Substitutions in a nanobody modelled against the UPF0235 protein ENF58_00035

A tryptophan, the only one in the target sequence, sits in a loop at the site considered here, beside helices that carry both charged and hydrophobic side chains. The target is the UPF0235 protein ENF58_00035 from Candidatus Altarchaeota, or possibly one domain of it, and the binder is a nanobody of 116 residues. Nothing has been tested at the bench: all structures and effects on binding are computed.

Target sequence: MLECIREGKKGVLVDIRVIPNSKKEGLGYDKFGKRLKLRISSPATDGRANKQLIRIFSDLFGNCEIILGKFSRKKTILVRNWDIEHISRILGDRLDLGDDLDDIY

Starting nanobody: QVQLVESGGGLVQPRGSLRLSCAASGFTFGSYYMSWYRQAPGKEREMVSTISNNGDLTNYSDSVKGRFTISRDNAKNTVYLHMNSLKPEDTAVYYCNAITPRPTPWGQGTQVTVSS

The two are predicted to dock like this:
């Protein structure tokens, strides 16, 4: 099970590091930081980055919300109504695990 | 080329039922989770249900739990959404998509309209 996910009181918590101003958007895994890496093209200084992040993860996990790090590159989202086994399986299917480093699509 | 074709939508009265189908091609269908999404006018797309690659795990949004059932037939490369006890709030375009290493394109969707 990836170390970026854990049980919380109100659902599953997912730890993310945002990489803004990227030429190519994508989802990868930061093995040493133990966070999902989300590459986005927008700057980190406006709410569009948070909106894009929520759109991406809502398509993967269903409705979710940022609970920590709203103004930080290191964020935590809460996923309600989905168990941790389900989320772990979705991440395994979506990430390019053939390269354990910062994969781009 | 990945293709997802949704069908089975239509106009239905409240408390009615519909069965949606999604025919998939261009990828190894049985290897991946499949999900249903819906988008009502002026709203963001939301996931309504997901099913694991072999069908042993399912999940539903709170708004559809107990009313909708997702299923799949890997021999036919098809995922289904059986919708019961339909409400006007279920009116939307419904889309399927796969959870794959690279995002799959969205299909045209199928319109579900529940009269009020």
């Amino acid at each position: 099970m990836l170390e970026c996910i854990r049980e919380g009181k109100k659902g599953v918590l997912v730890d993310i590091r945002v990489i803004p101003n990227s030429k190519k958007e994508g989802l990868g895994y930061d093995k040493f930081g133990k966070r999902l890496k989300l590459r986005i093209s927008s700057p980190a200084t406006d709410g569009r980055a948070n909106k894009q992040l929520i759109r991406i993860f809502s398509d993967l996990f269903g409705n979710c919300e940022i609970i920590l790090g709203k103004f930080s590159r290191k964020k935590t989202i809460l996923v309600r109504n989905w168990d941790i086994e389900h989320i772990s399986r979705i991440l395994g299917d979506r990430l390019d695990l053939g390269d354990d480093l910062d994969d781009i699509y | 080329q990945v293709q997802l074709v949704e069908s089975g939508g239509g106009l239905v009265q409240p408390r009615g039922s519909l069965r949606l189908s999604c025919a998939a091609s261009g990828f190894t269908f049985g290897s991946y989770y499949m999900s249903w999404y819906r988008q009502a006018p002026g709203k963001e797309r939301e996931m309504v249900s997901t099913i694991s690659n072999n069908g042993d795990l399912t999940n539903y949004s709170d708004s559809v739990k107990g009313r909708f059932t997702i299923s799949r037939d890997n021999a036919k490369n098809t995922v289904y959404l059986h919708m019961n006890s339909l409400k006007p709030e279920d009116t939307a375009v419904y889309y399927c998509n796969a959870i794959t290493p690279r995002p799959t394109p969205w299909g045209q969707g199928t319109q579900v309209t529940v009269s009020s």

Numbering runs sequentially along each chain and follows no antibody scheme. In the starting model, the nanobody's CDR2 meets the target's tryptophan, W82, while CDR1 lies against target R89 and I90 and CDR3 reaches target R94. Framework residues cover the target from D59 to G62 and also reach R55. Each round alters the parent sequence, meaning the best design so far, and is judged against it. Substitutions always refer to the nanobody.

Round 1. N59Y replaces a CDR2 asparagine that hydrogen-bonds to the backbone of target N81 and rests against W82. The substitution is predicted to improve binding and enters the parent sequence. Tyrosine keeps the contact with W82 but gives up the hydrogen bond. An aromatic ring with a polar tip may suit the edge of this loop, although the contacts alone do not explain the gain.

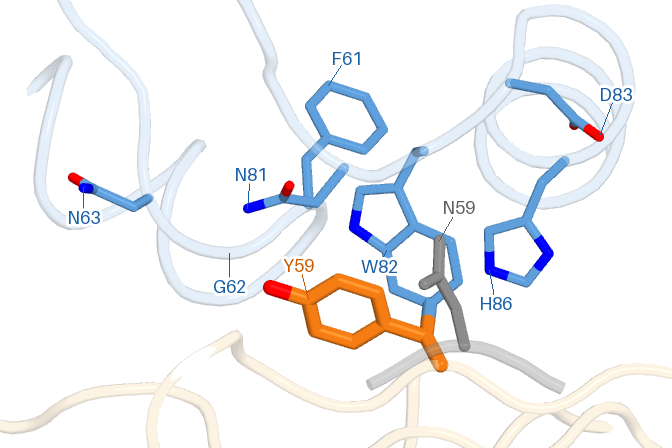
N59Y near target N81 and W82, with the old side chain in gray, the new one in orange and target residues in blue. These views use one predicted model apiece and draw its polar contacts as dashes; some don't hold up in repeat predictions, and the text doesn't count them.

Round 2. P101E exchanges a CDR3 proline that touches target L97. Predicted binding is impaired, and the proline stays. The glutamate lies against target L27 instead, forming a hydrogen bond between the two backbones. Its new partner suggests a repositioned loop, which may cost more than the bond returns.

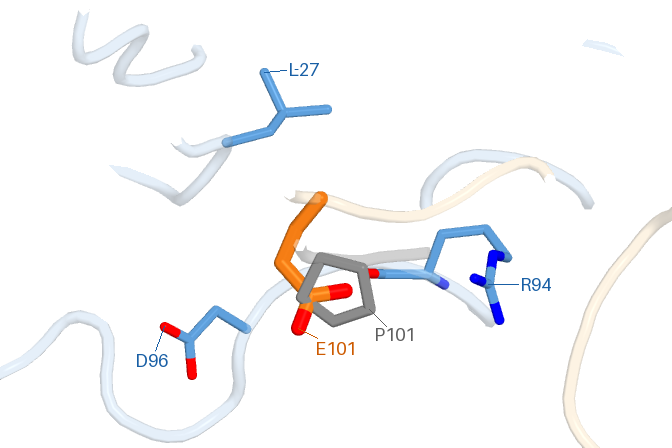
P101E near target L27, R94 and D96, with the earlier binder laid onto the new pose.

Round 3. D56H and Y59H alter CDR2 together, where the aspartate forms a salt bridge with target R89 and the tyrosine rests on W82. The pair leaves predicted binding about level and is not adopted. Nanobody H56 finds no steady partner, whereas H59 both touches and hydrogen-bonds to the tryptophan. Nanobody Y33 moves its hydrogen bond from target R89 to H86, and nanobody I99 gains contact with target L60. Gains may offset the lost salt bridge, but the two substitutions cannot be separated.

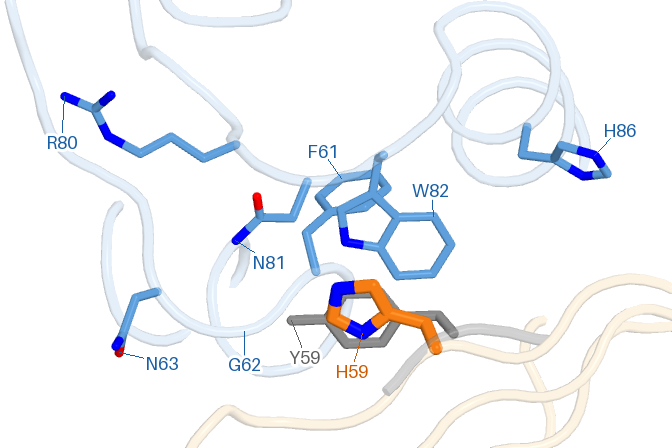
Y59H beside target N81, W82 and H86.

Round 4. T100A trims a CDR3 threonine whose backbone hydrogen-bonds to target R94. This is predicted to impair binding, so the parent sequence stands. Alanine retains the same bond, leaving the loss unexplained by the contacts.

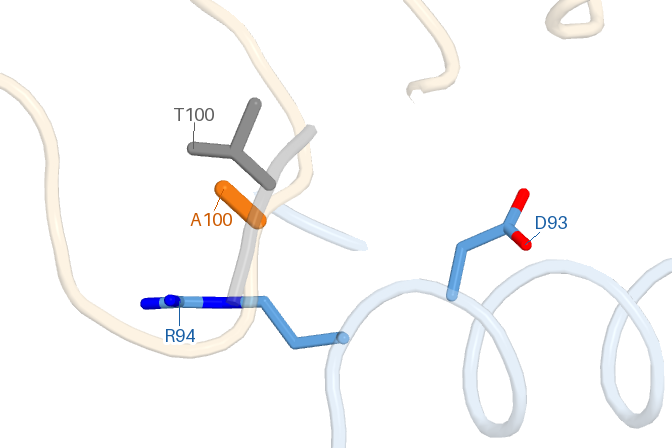
T100A beside target D93 and R94.

Round 5. Y59F removes the hydroxyl from the tyrosine against target W82, while I99V shortens a CDR3 isoleucine that touches target I90. Together they are predicted to impair binding, and both are discarded. The model cannot place this variant with confidence. Loss of the polar tip, loss of hydrophobic bulk or both could be responsible.

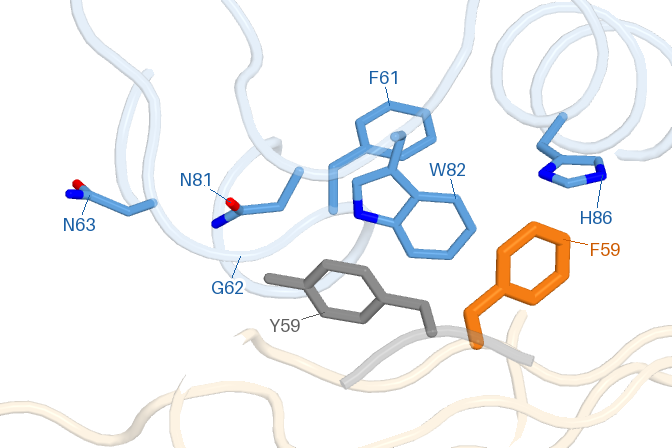
Y59F with target F61, N81 and W82.

Round 6. Y33R replaces a CDR1 tyrosine that lies across target H86, R89 and I90 and hydrogen-bonds to R89. The prediction is impaired binding, and tyrosine is retained. Arginine keeps only the contact with I90, while nanobody I99 moves from that residue to target L60. A flexible cation probably covers this helix less well than a ring, particularly beside the positive charge of R89.

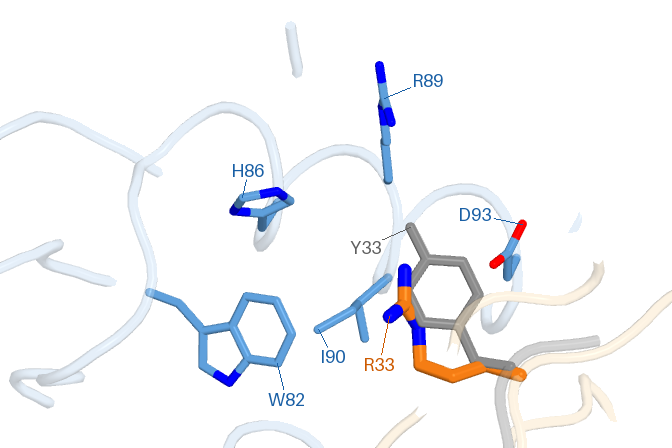
Y33R facing target H86, R89 and I90.

Round 7. T100Y puts a large ring in place of the threonine whose backbone bonds to target R94. It is predicted to impair binding and is set aside. The tyrosine leans on R94, but the backbone bond disappears. Nanobody Y33 also loses contact with target H86, and nanobody I99 shifts from target I90 to L60. Accommodating the rigid ring may disturb its neighbours.

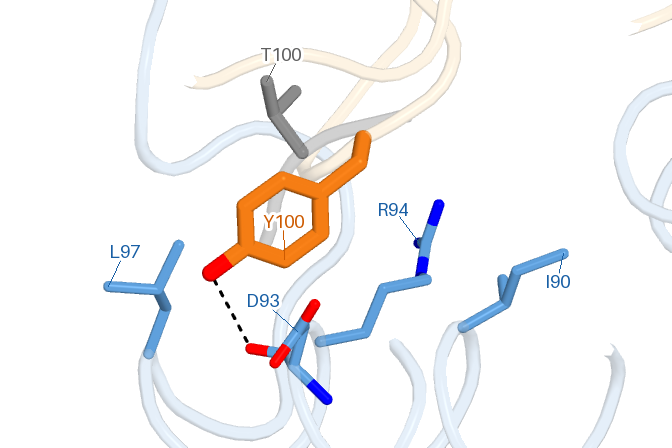
T100Y near target I90, D93, R94 and L97.

Round 8. D56Y removes the CDR2 carboxylate paired with target R89. Binding is predicted to be impaired, so the aspartate remains. Tyrosine makes no lasting contact, and nanobody Y33 loses its hydrogen bond to R89. The missing charge pair is a likely cause; the same loss in round 3 may have been masked by the accompanying substitution.

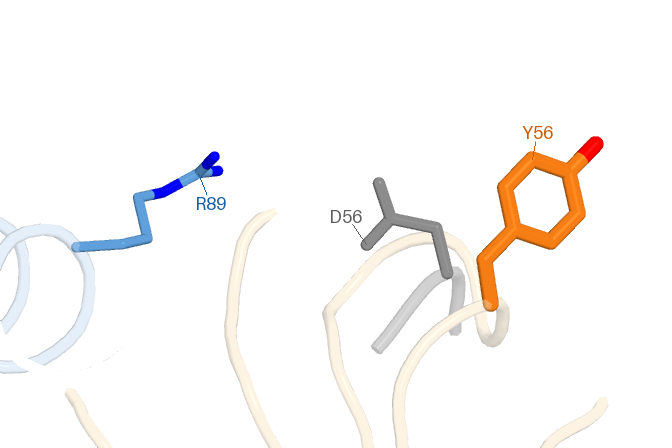
D56Y with target R89.

Round 9. Y59Q trades the ring against target W82 for a flexible amide. Predicted binding is essentially unchanged, and the parent sequence keeps its tyrosine. Glutamine still lies against the tryptophan, although nanobody Y33 no longer bonds to target R89. A neutral polar side chain can apparently serve here without being aromatic.

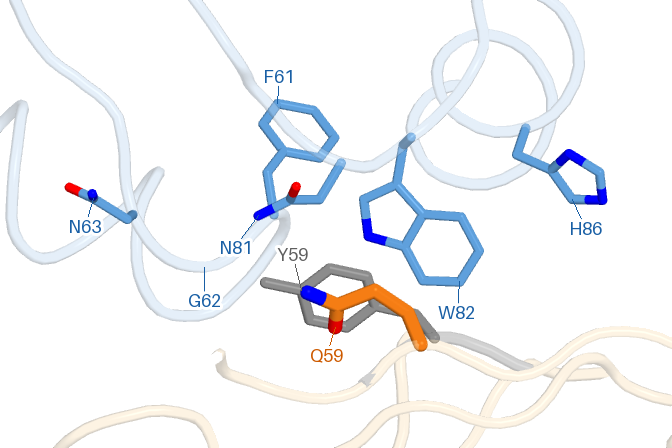
Y59Q near target N81, W82 and H86.

Round 10. T50S and N53D change a CDR2 threonine resting on target W82 and a CDR2 asparagine that only grazes target R89. The combination is predicted to improve binding, and both substitutions are carried forward. Serine preserves the tryptophan contact, and aspartate forms a salt bridge with R89. Nanobody Y33 transfers its hydrogen bond from R89 to target H86, while nanobody I99 gains target L60. The new charge pair is a plausible contributor, but neither substitution is tested alone.

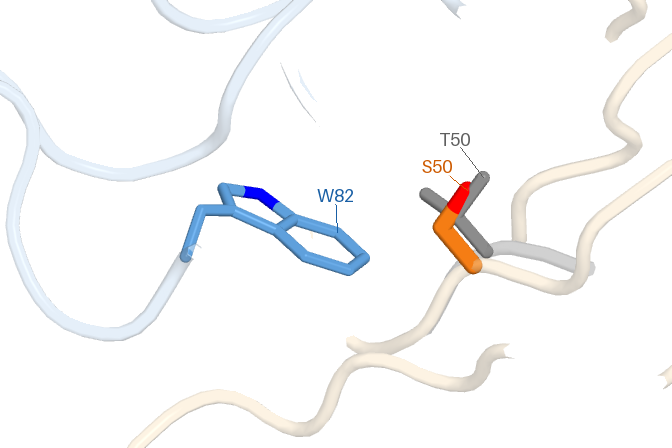
T50S beside target W82.

Round 11. T100R lengthens a CDR3 residue that now only brushes target D93 and R94. The model predicts little difference in binding, and threonine is kept. Arginine bonds to R94 through its backbone, which does not require the new charge. Since alanine makes that bond too and fares worse, the contacts do not account for the preferences at this position.

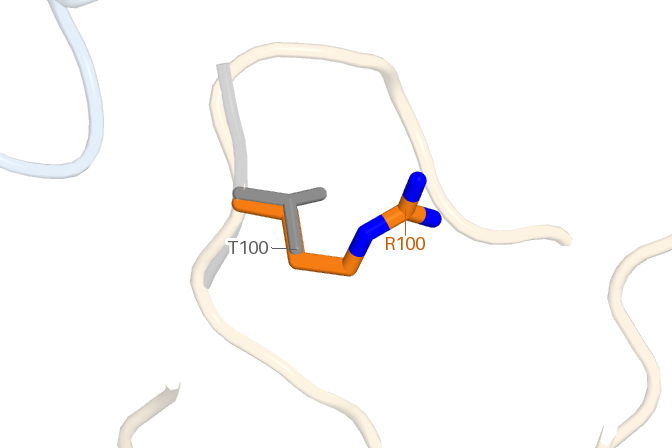
T100R, with no target residue close enough to be drawn.

Round 12. L57Y replaces a CDR2 leucine lying against target H86 and R89. Improved binding is predicted, and the tyrosine joins the parent sequence. It contacts target W82, D83 and H86 and hydrogen-bonds to the backbone of D83. The benefit probably comes from a ring that spans loop and helix, together with a hydrogen-bonding group that the leucine side chain lacks.

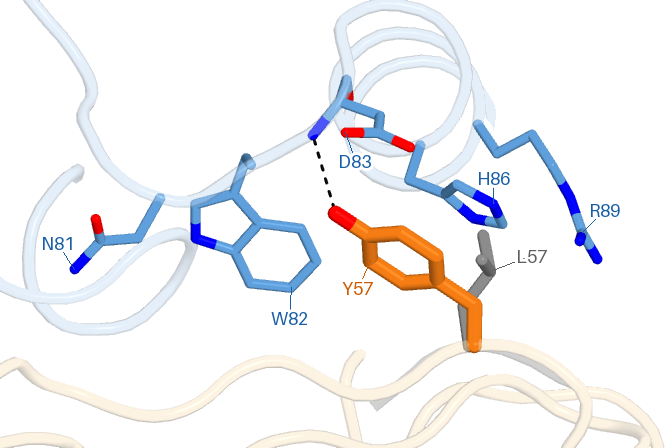
L57Y among target W82, D83, H86 and R89.

Round 13. Y33P acts on the CDR1 tyrosine, now hydrogen-bonded to target H86 and resting on R89 and I90. It is predicted to impair binding severely and is rejected. No reliable arrangement of the complex emerges. Proline offers neither the reach nor the hydroxyl of tyrosine, and it may also distort the backbone.

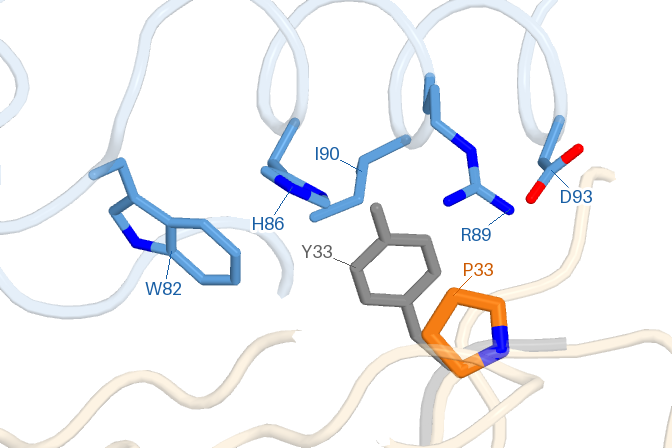
Y33P laid onto the earlier pose, near target H86, R89 and I90.

Round 14. Y59K replaces the tyrosine touching target N81 and W82, and P103W replaces a CDR3 proline in marginal contact with target R94. Predicted binding is greatly impaired, so neither is kept. Lysine retains both contacts and bonds to the N81 backbone, but the new tryptophan has no steady partner and the nanobody shifts on the target. Nanobody Y33 and I99 gain contacts, while nanobody M47 leaves target L60, Y57 loses its bond to target D83, and nanobody D62 loses its bond to target N81. These losses may explain the result, though either substitution could cause them.

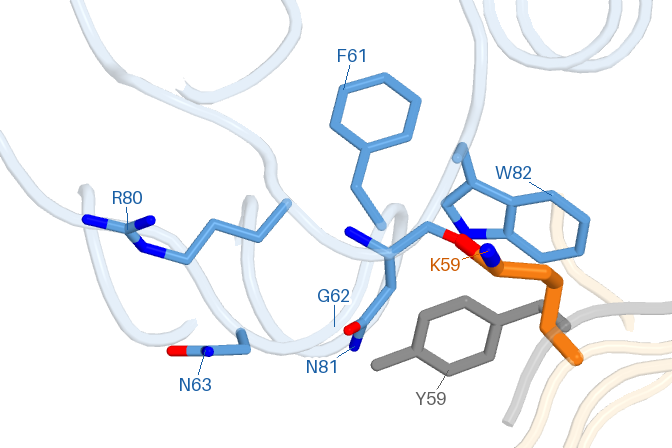
Y59K near target R80, N81 and W82.

Round 15. Y59N restores the original asparagine in place of the tyrosine against target N81 and W82, and P101Q replaces a proline that now skims target D93 and R94. The net predicted effect on binding is negligible, and the parent sequence is unchanged. Asparagine keeps both contacts and bonds to the N81 backbone, while glutamine bonds to the D93 backbone. Nanobody Y33 and I99 gain contacts with target H86 and W82, respectively, but nanobody D62 releases N81. Given round 1, the glutamine may be compensating for the reversion, though this is not isolated.

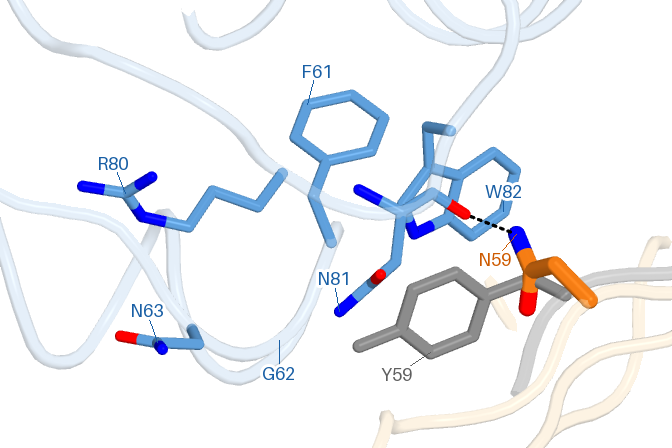
Y59N near target R80, N81 and W82.

Round 16. P101I changes that same CDR3 proline, at the fringe of target D93 and R94. The substitution is predicted to impair binding sharply and is dropped. The variant cannot be positioned with confidence. Proline may help shape the loop despite its slight contacts, although round 15 suggests that it is not indispensable.

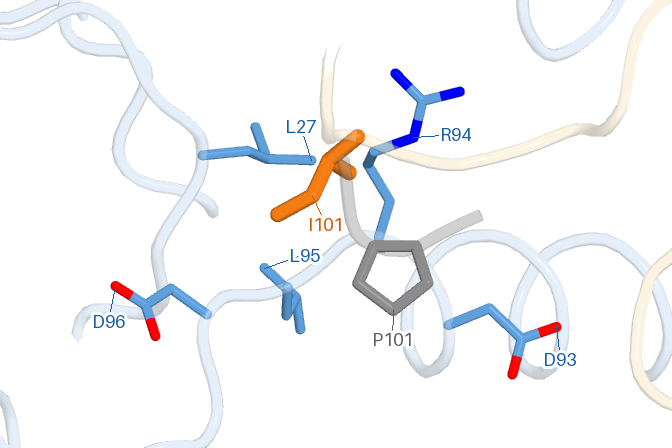
P101I laid onto the earlier pose, near target D93, R94 and L95.

Round 17. Y33V shortens the CDR1 residue that bonds to target H86 and covers R89 and I90. A large impairment of binding is predicted, and tyrosine again stays. Valine makes no stable contact with the target. Taken with arginine and proline, this suggests that the helix calls for a broad ring with a polar end.

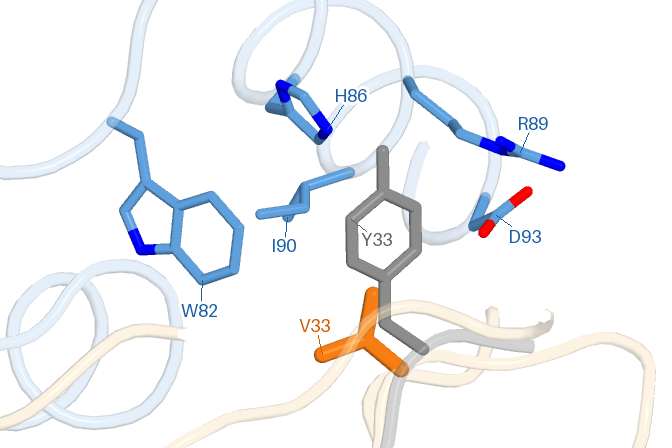
Y33V facing target H86, R89 and I90.

Round 18. Y59L substitutes an aliphatic side chain for the tyrosine against target N81 and W82. Predicted binding is heavily impaired, and the substitution is not retained. The model finds no dependable placement for the nanobody. Leucine, like the phenylalanine paired with I99V in round 5, has no polar group, which suggests that hydrophobic contact alone is insufficient at this loop.

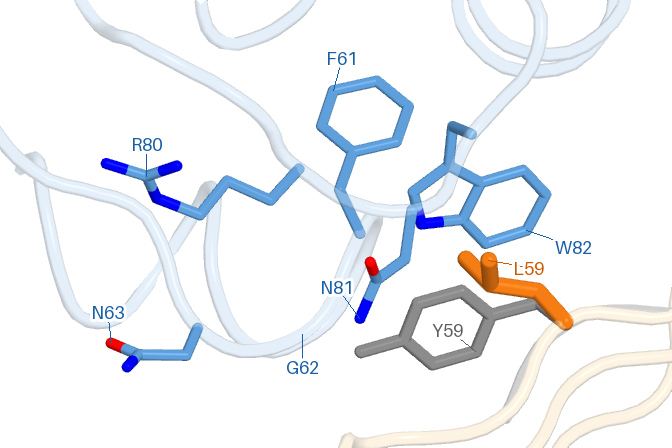
Y59L laid onto the earlier pose, near target N81 and W82.

Round 19. I99R introduces a charge in CDR3 where isoleucine rests on target L60. It is predicted to impair binding greatly, leaving the parent sequence in place. Arginine hydrogen-bonds to the backbone of target D59 but lies close to the like charge of target R94. Repulsion and the loss of hydrophobic contact probably outweigh that bond and the new contacts of nanobody Y33 with target H86 and P101 with target D93.

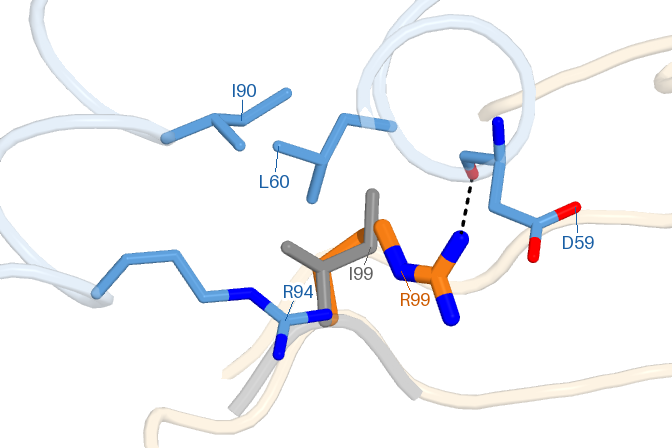
I99R among target D59, L60, I90 and R94.

The best design is the one reached in round 12, carrying T50S, N53D, L57Y and N59Y, all in CDR2. It is predicted to bind far better than the starting nanobody, and its interface is modelled with confidence.

Final nanobody: QVQLVESGGGLVQPRGSLRLSCAASGFTFGSYYMSWYRQAPGKEREMVSSISDNGDYTYYSDSVKGRFTISRDNAKNTVYLHMNSLKPEDTAVYYCNAITPRPTPWGQGTQVTVSS

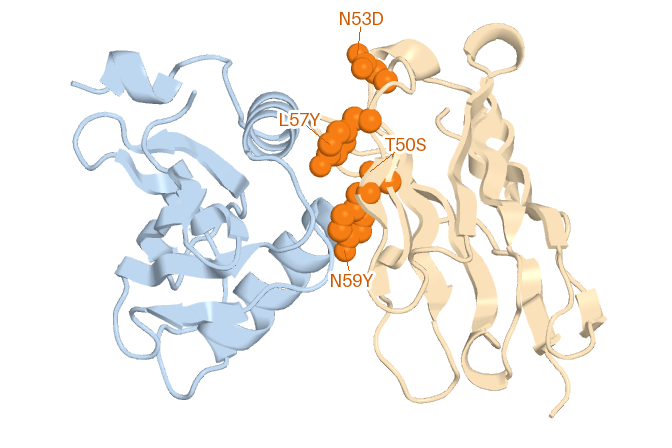
The final complex, with the target in pale blue, the nanobody in pale orange and side chains that differ from the start as orange spheres.

The predictions favor surrounding target W82 with side chains that combine surface contact and polarity. Tyrosine at nanobody position 57 links the tryptophan's loop to target H86. Position 59 takes tyrosine or a neutral polar residue such as glutamine, and a small serine is accommodated at 50. Along the adjacent helix, the model favors tyrosine at nanobody position 33, spanning target H86, R89 and I90. Target R89 appears to suit acidic partners, with aspartate retained at nanobody position 56 and introduced at 53 alongside T50S.

Target L60 appears best matched by a hydrophobic side chain, supplied by nanobody I99. The framework supports this side of the interface through Y37 and R45 against target D59, M47 across target L60, F61 and G62, and D62 against target N81, although none of these nanobody positions is varied. In CDR3, no variant betters T100 or P101. The predictions argue against replacing nanobody Y33 or placing a purely hydrophobic residue at 59, and against tyrosine at 56, alanine or tyrosine at 100, glutamate or isoleucine at 101, and a positive charge at 99 beside target R94.